Designing a nanobody against a Microbacteriaceae N-acetyltransferase

The target N-acetyltransferase: MSTMIRNEPGQNRYTIALDDQVAGFADYRLEGSRIVFTRTEVDPRRRKAGLAGALVEYALDDVRTSSALTVVPQCTFVAHFIDAHPDYQELVDRG

The starting nanobody: QVQLVESGGGLVQAGGSLRLSCAASGLVSSIRLTGWFRQAPGKEREFVAAIFRTGFTEYADSVKGRFTISRDNSKNTQYLQMNSLKPEDTAVYYCAAATRVRDLSVEGFDYWGQGTQVTVSS

Folding the sequences together gives this model.
Amino acid sequence: MSTMIRNEPGQNRYTIALDDQVAGFADYRLEGSRIVFTRTEVDPRRRKAGLAGALVEYALDDVRTSSALTVVPQCTFVAHFIDAHPDYQELVDRG
Amino acid sequence: QVQLVESGGGLVQAGGSLRLSCAASGLVSSIRLTGWFRQAPGKEREFVAAIFRTGFTEYADSVKGRFTISRDNSKNTQYLQMNSLKPEDTAVYYCAAATRVRDLSVEGFDYWGQGTQVTVSS
Repeated sequence: MSTMIRNEPGQNRYTIALDDQVAGFADYRLEGSRIVFTRTEVDPRRRKAGLAGALVEYALDDVRTSSALTVVPQCTFVAHFIDAHPDYQELVDRG
Repeated sequence: QVQLVESGGGLVQAGGSLRLSCAASGLVSSIRLTGWFRQAPGKEREFVAAIFRTGFTEYADSVKGRFTISRDNSKNTQYLQMNSLKPEDTAVYYCAAATRVRDLSVEGFDYWGQGTQVTVSS
């Protein structure tokens, strides 16, 4: 049993893999000092409670620690996640 | 810094149940992942179950269907419900926590409790 979440900068996405099979993505676009989260997808066959949330949380934590980028939550899932976890609002306000 | 304290271990007959608790204190808002590992005498510490802050859960194949991990956020406590216990489940059970998700190996966890003994008799 394995779970792996990672940034894939060659494909502009964060991925979550279960047993070495990709189960979901958080797509982004880089615009200067901004990272725009455009789409969050989970494979319907691998959908589990909290899986998309784990992926998005990892991505936001990674942006916080590994960059000075400002987050633009164009994806509604990411926007709702930030609303539910307000300590991530600072990434939107980096400005 | 996070402190973890396990409780609920003991002696139980095969087929019985136990519920382990792990209370967290300190910088608990930094925790992204909590879980349980176990170590039988003469064996390496092995993964049992984990729960992400988002509610996503994973289990070792050997316990899937018998063990359930859960959280009570109001008490900063996570639980491992162990049903249909077998003598092979006899081990010291350790609570673990991570502030960043890496993987579900021993090396992926930053904080550890002291362990609680579970003994399953036949």

The site centers on a target helix that runs from small residues, G53 and A54, to acidic ones, E57, D61 and D62. Beside it lie the K48 to G50 loop and the target's N-terminal strand.

All structures here are modeled, so every effect on binding is a prediction rather than a measurement. Substitutions are always in the nanobody, and numbering is sequential along each chain.

What does L33A do in CDR1, where leucine has no steady contact with the target?

Result: It ranks far worse than the start, with no reliable binding pose, and is dropped. Contacts do not explain this.

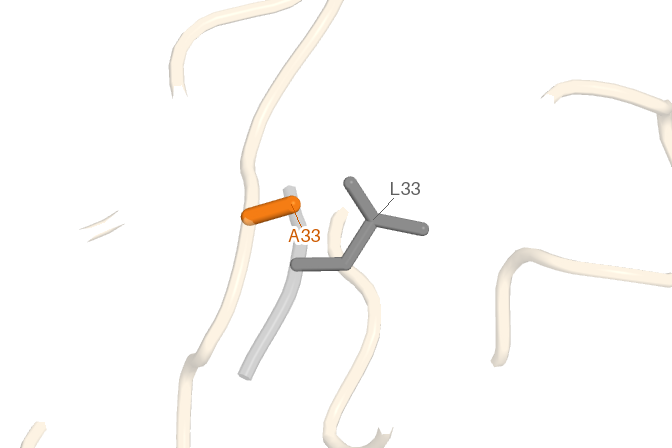
L33A, with no target residue nearby; close-ups show old side chains in gray, new ones in orange and target residues in blue. Only one of the repeated predictions is pictured each time, with dashes for its possible hydrogen bonds; a bond that most other predictions lack is treated as absent in the text.

How does T57I+R102V fare? T57 in CDR2 grazes target K48, and R102 in CDR3 brushes target T3 and M4.

Result: The pair is predicted to be helpful and becomes the best design so far. I57 makes no lasting contact, while V102 forms a backbone hydrogen bond with target I5. Valine may encourage strand pairing, but neither substitution is tested alone.

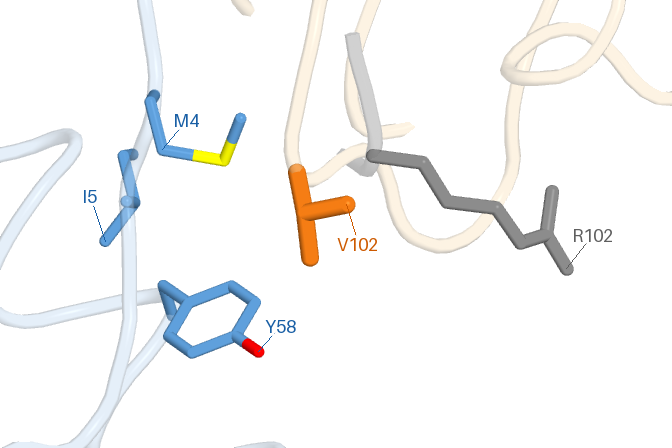
R102V beside target M4, I5 and Y58.

What if D103K reverses a CDR3 charge that lightly touches target T3?

Result: It is predicted to be harmless, but brings no gain and is not kept. K103 rests against target M4, and nanobody R100 against target Y58, apparently to little effect.

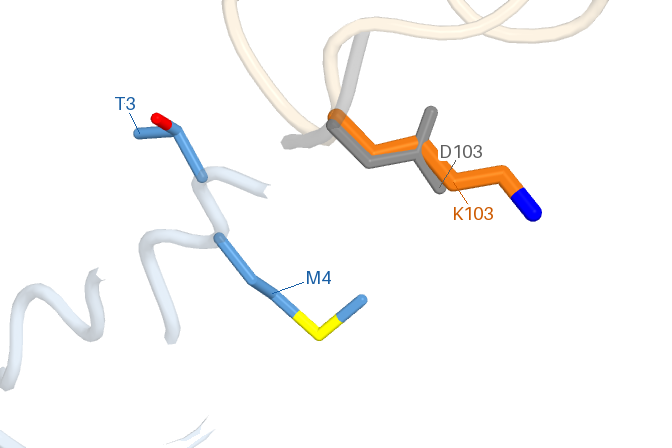
D103K beside target T3 and M4.

Does Y59F matter, removing a hydroxyl from a CDR2 residue that just reaches target M1?

Result: The ranking is about the same, and tyrosine stays. Phenylalanine makes the same glancing contact, suggesting that the hydroxyl adds little.

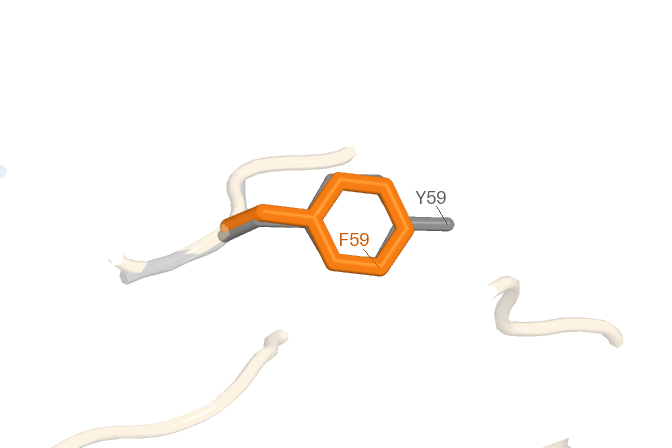
Y59F, with no target residue close enough to show.

What comes of E58L+V102G? E58 in CDR2 hydrogen-bonds to target T3, and V102 to the backbone of target I5.

Result: This candidate is expected to reduce affinity and is dropped. Both bonds vanish, and L58 only skims target L18, although nanobody R100 gains packing against target D62. Either lost bond, or glycine's flexibility, could be responsible.

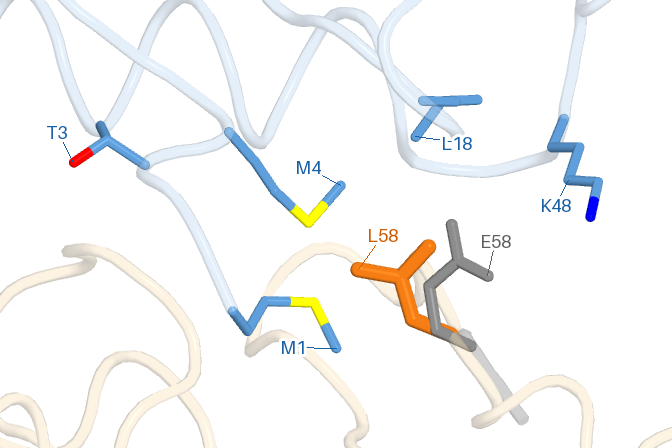
E58L near target M1, T3 and L18.

How about T54V in CDR2? T54 hydrogen-bonds to the backbone of target G50 and A54, and nestles against those residues, G53, E57 and F81.

Result: The calculation disfavors it, so T54 stays. Valine keeps the packing but loses the hydrogen bonds, and new contacts between nanobody R100 and target Y58 do not compensate. Since threonine and valine have similar shapes, the hydroxyl probably makes the difference.

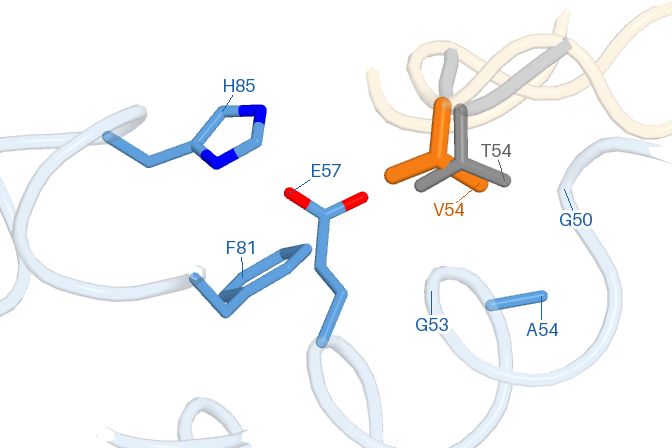
T54V among target G50, G53, A54 and F81.

What happens with R32S+Y59N? R32 in CDR1 forms salt bridges with target E57 and D61 and a hydrogen bond with Y88, near the like charge of R64. Nanobody Y59 grazes target M1.

Result: It ranks far worse, and no dependable complex emerges. Serine is short and uncharged, so losing the arginine network is the likelier cause, though N59 may contribute.

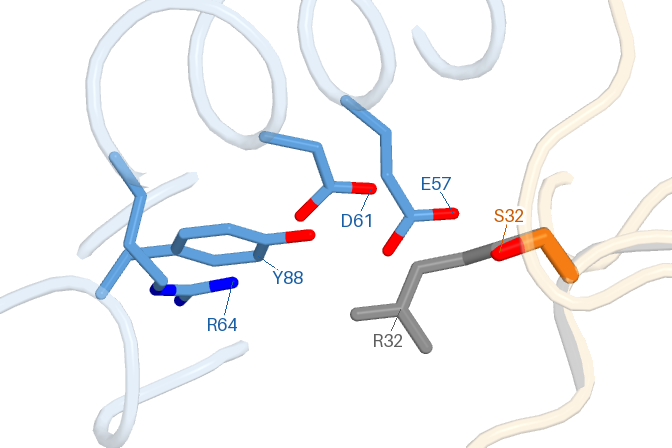
R32S laid onto the earlier pose, near target E57, D61 and Y88.

What is the effect of G55Y+F56Y in CDR2? G55 brushes target A49 and G50, while F56 lies against target L18, K48, G50 and L51.

Result: The calculation strongly disfavors the pair, finding no convincing placement on the target. A ring replacing glycine could crowd the target loop or strain CDR2, but this candidate cannot separate the two substitutions.

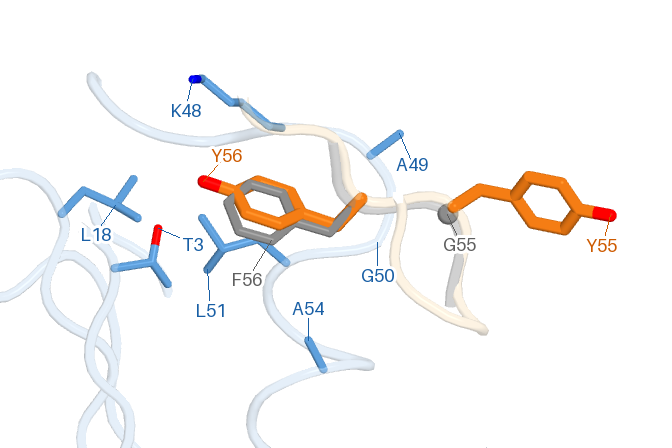
G55Y+F56Y superimposed on the earlier pose, near target K48, A49, G50 and L51.

And F56E+E58W, which changes that same phenylalanine and the glutamate bonded to target T3?

Result: It is predicted to be very harmful, leaving the pose uncertain. A carboxylate probably suits the target's leucines poorly, and tryptophan may be too bulky beside T3.

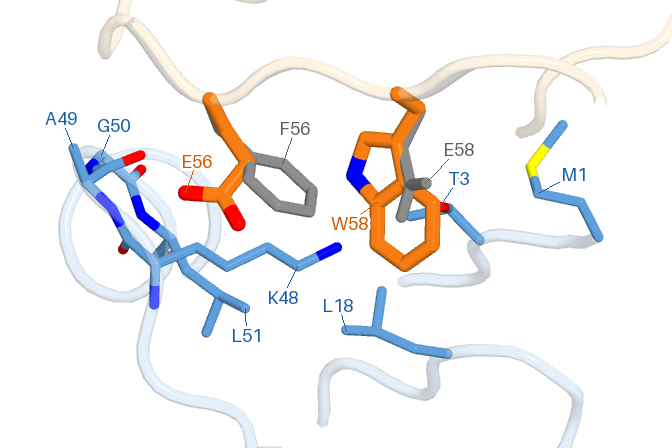
F56E+E58W on the earlier pose, near target T3, L18 and L51.

How does T54V+Y59M compare? T54 bonds to the backbone of target G50 and A54, while Y59 just reaches target M1.

Result: It ranks worse. V54 loses both hydrogen bonds and the packing against target G50, and M59 still only grazes M1. Since T54V is also disfavored alone, the missing threonine hydroxyl could account for this.

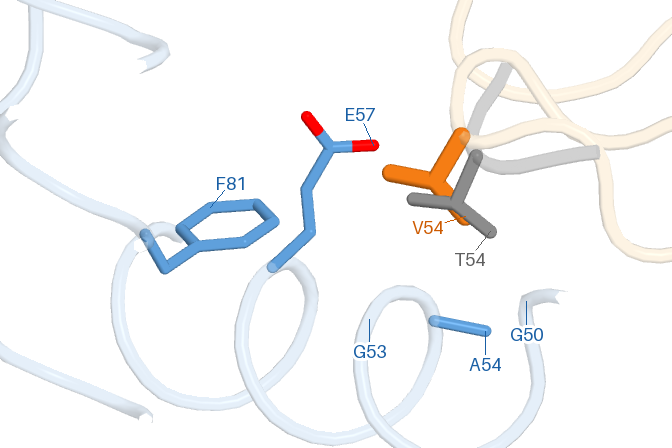
T54V near target G50, G53, A54, E57 and F81.

What does R32K do, keeping the positive charge that faces target E57, D61 and Y88?

Result: It is expected to reduce affinity sharply. Lysine still bonds to D61 and Y88 and touches E57, but the E57 salt bridge is gone; nanobody F56 adds contact with target A54. Arginine's broad guanidinium group seems necessary to engage both acids at once.

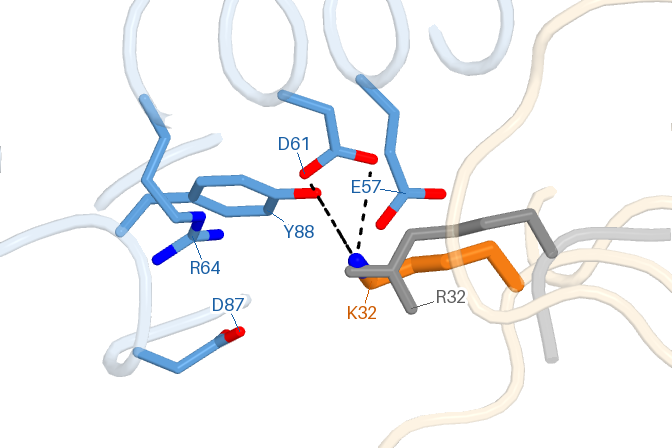
R32K facing target E57, D61, R64 and Y88.

Where does F56L+R100N rank? F56 covers the patch around target L18 and L51, and R100 in CDR3 forms a salt bridge with target D62.

Result: Far worse than the best design so far, and without a trustworthy pose. The smaller hydrophobic side chain, the lost charge, or both may be to blame.

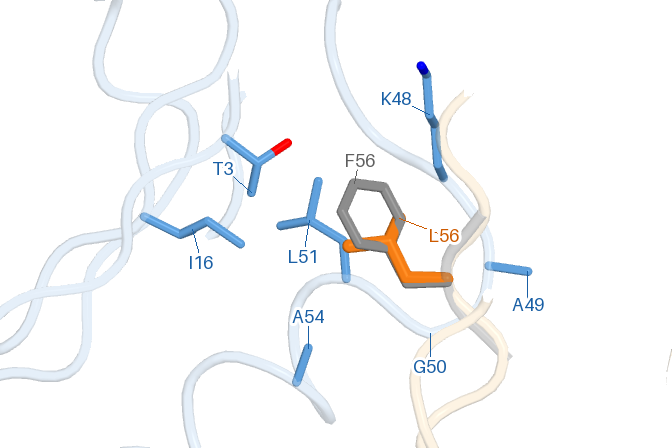
F56L placed on the earlier pose, near target K48, G50, L51 and A54.

What about F56T alone, at the ring that meets target L18, K48, G50 and L51?

Result: It is predicted to be very harmful, with no reliable complex. Threonine is probably too small and polar to cover this largely nonpolar patch.

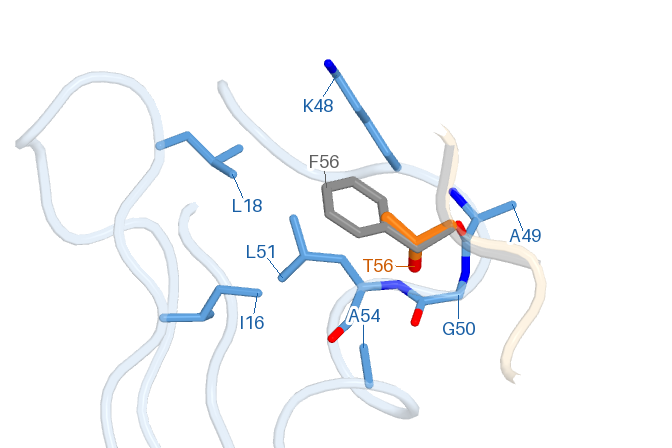
F56T overlaid on the earlier pose, near target L18, K48, G50 and L51.

What follows from E58D+V102R? It shortens the acid bonded to target T3 and returns arginine to the position whose backbone pairs with target I5.

Result: The calculation favors it, and it becomes the best design so far. D58 keeps the T3 bond, rests against target M1 and hydrogen-bonds to its backbone. Nanobody Y59 also gains a backbone bond with M1, while R102 loses the I5 bond. The shorter acid may let the target's N-terminus settle closer, though neither substitution is isolated.

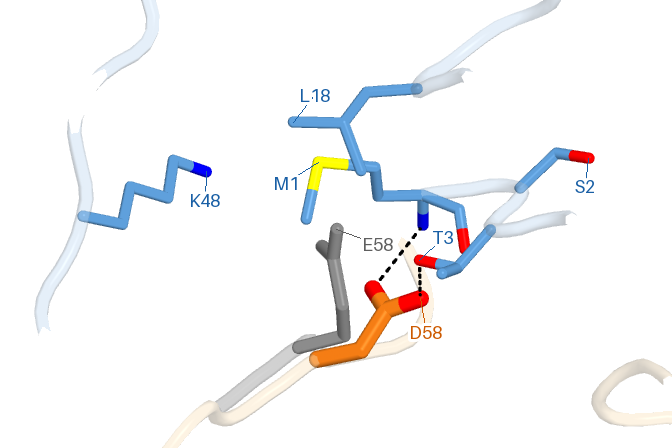
E58D beside target M1, S2 and T3.

How does T54V+F56Y do on this background? T54 still bonds to the backbone of target G50 and A54, and F56 now contacts target M1, T3, L18, K48, G50 and L51.

Result: It ranks worse and is not kept. Y56 gains a hydrogen bond to target T3 and contact with A54 but leaves M1 and L18, while V54 again loses both hydrogen bonds. Valine alone could explain the decline, so tyrosine's effect is unclear.

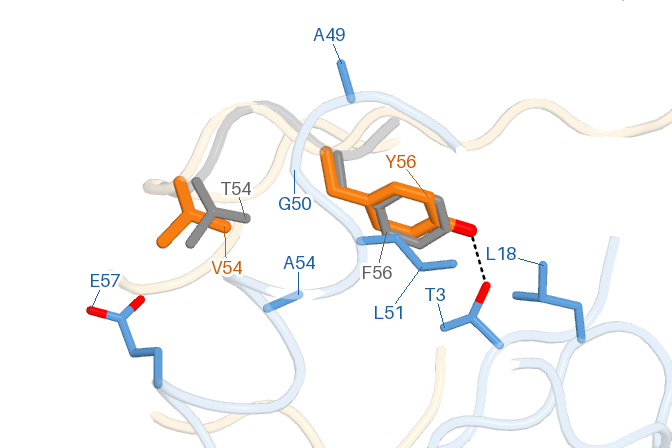
T54V+F56Y among target T3, L18, G50, L51 and A54.

What does R32H+R53F bring? R32 bridges target E57 and D61, and R53 in CDR2 makes a second salt bridge to E57.

Result: This candidate is strongly disfavored by the calculation and has no dependable pose. Histidine is short and mostly neutral and phenylalanine is uncharged, so the target's acids probably lose their partners.

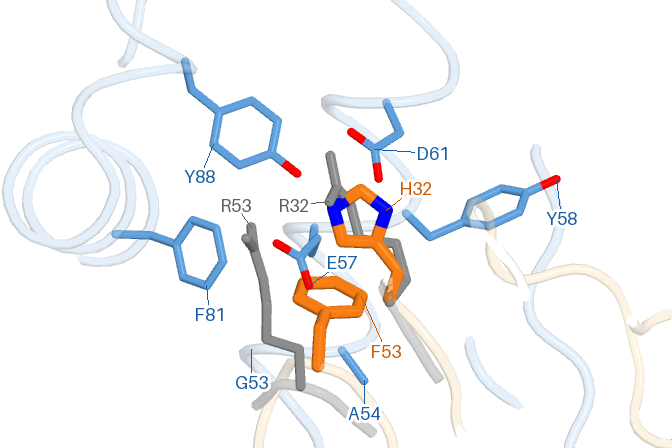
R32H+R53F set on the earlier pose, near target E57, Y58, D61 and Y88.

What does L33A do in the present design, where leucine still makes no lasting target contact?

Result: It is expected to enhance affinity and is kept. A33 has no steady contact either, but nanobody R102 gains packing against target Y58. The same substitution ranks far worse in the starting design, and contacts do not explain the reversal. An indirect effect on loop position, dependent on the other substitutions, is possible.

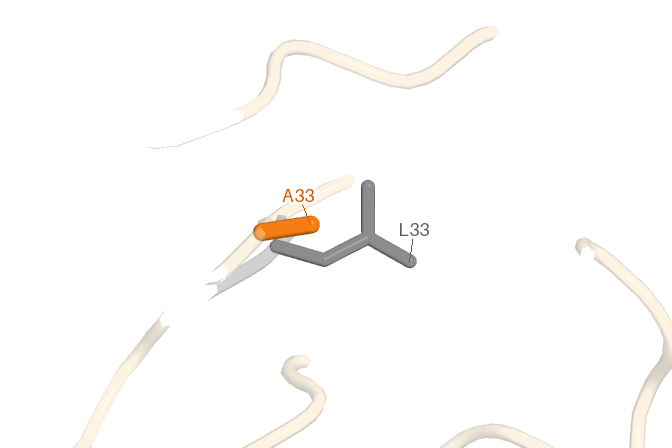
L33A, with no target residue near enough to draw.

The best design overall carries L33A+T57I+E58D and ranks far better than the start, with a confidently predicted interface. Its sequence: QVQLVESGGGLVQAGGSLRLSCAASGLVSSIRATGWFRQAPGKEREFVAAIFRTGFIDYADSVKGRFTISRDNSKNTQYLQMNSLKPEDTAVYYCAAATRVRDLSVEGFDYWGQGTQVTVSS

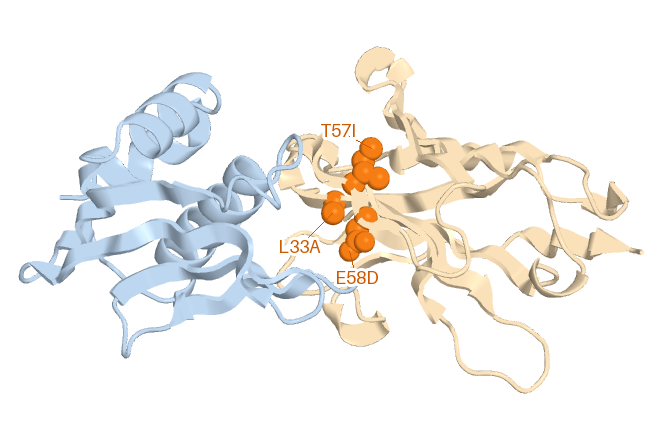
The final complex, with the target in pale blue, the nanobody in pale orange and the side chains that differ from the start as orange spheres.

What does this target want from a binder? The predictions favor arginines facing its acidic helix: nanobody R32 spanning target E57 and D61, R53 at target E57, and R100 at target D62. The evidence is clearest at position 32, where even lysine falls far short. In CDR2, they favor threonine at 54 to bond to the backbone of target G50 and A54, and phenylalanine at 56 over target L18 and L51. Along the target's N-terminus, the top-ranked design uses a short acid at 58 and backbone hydrogen bonds from 59 and 102.

The calculations argue against removing those positive charges, losing the hydroxyl at 54, or putting a small polar residue at 56. An acid at 56, bulk at 55 and hydrophobic residues at 58 also look unfavorable, though each appears only in combination. Nanobody positions 59 and 103 tolerate some change, and the predicted value of alanine at 33 depends on the rest of the design.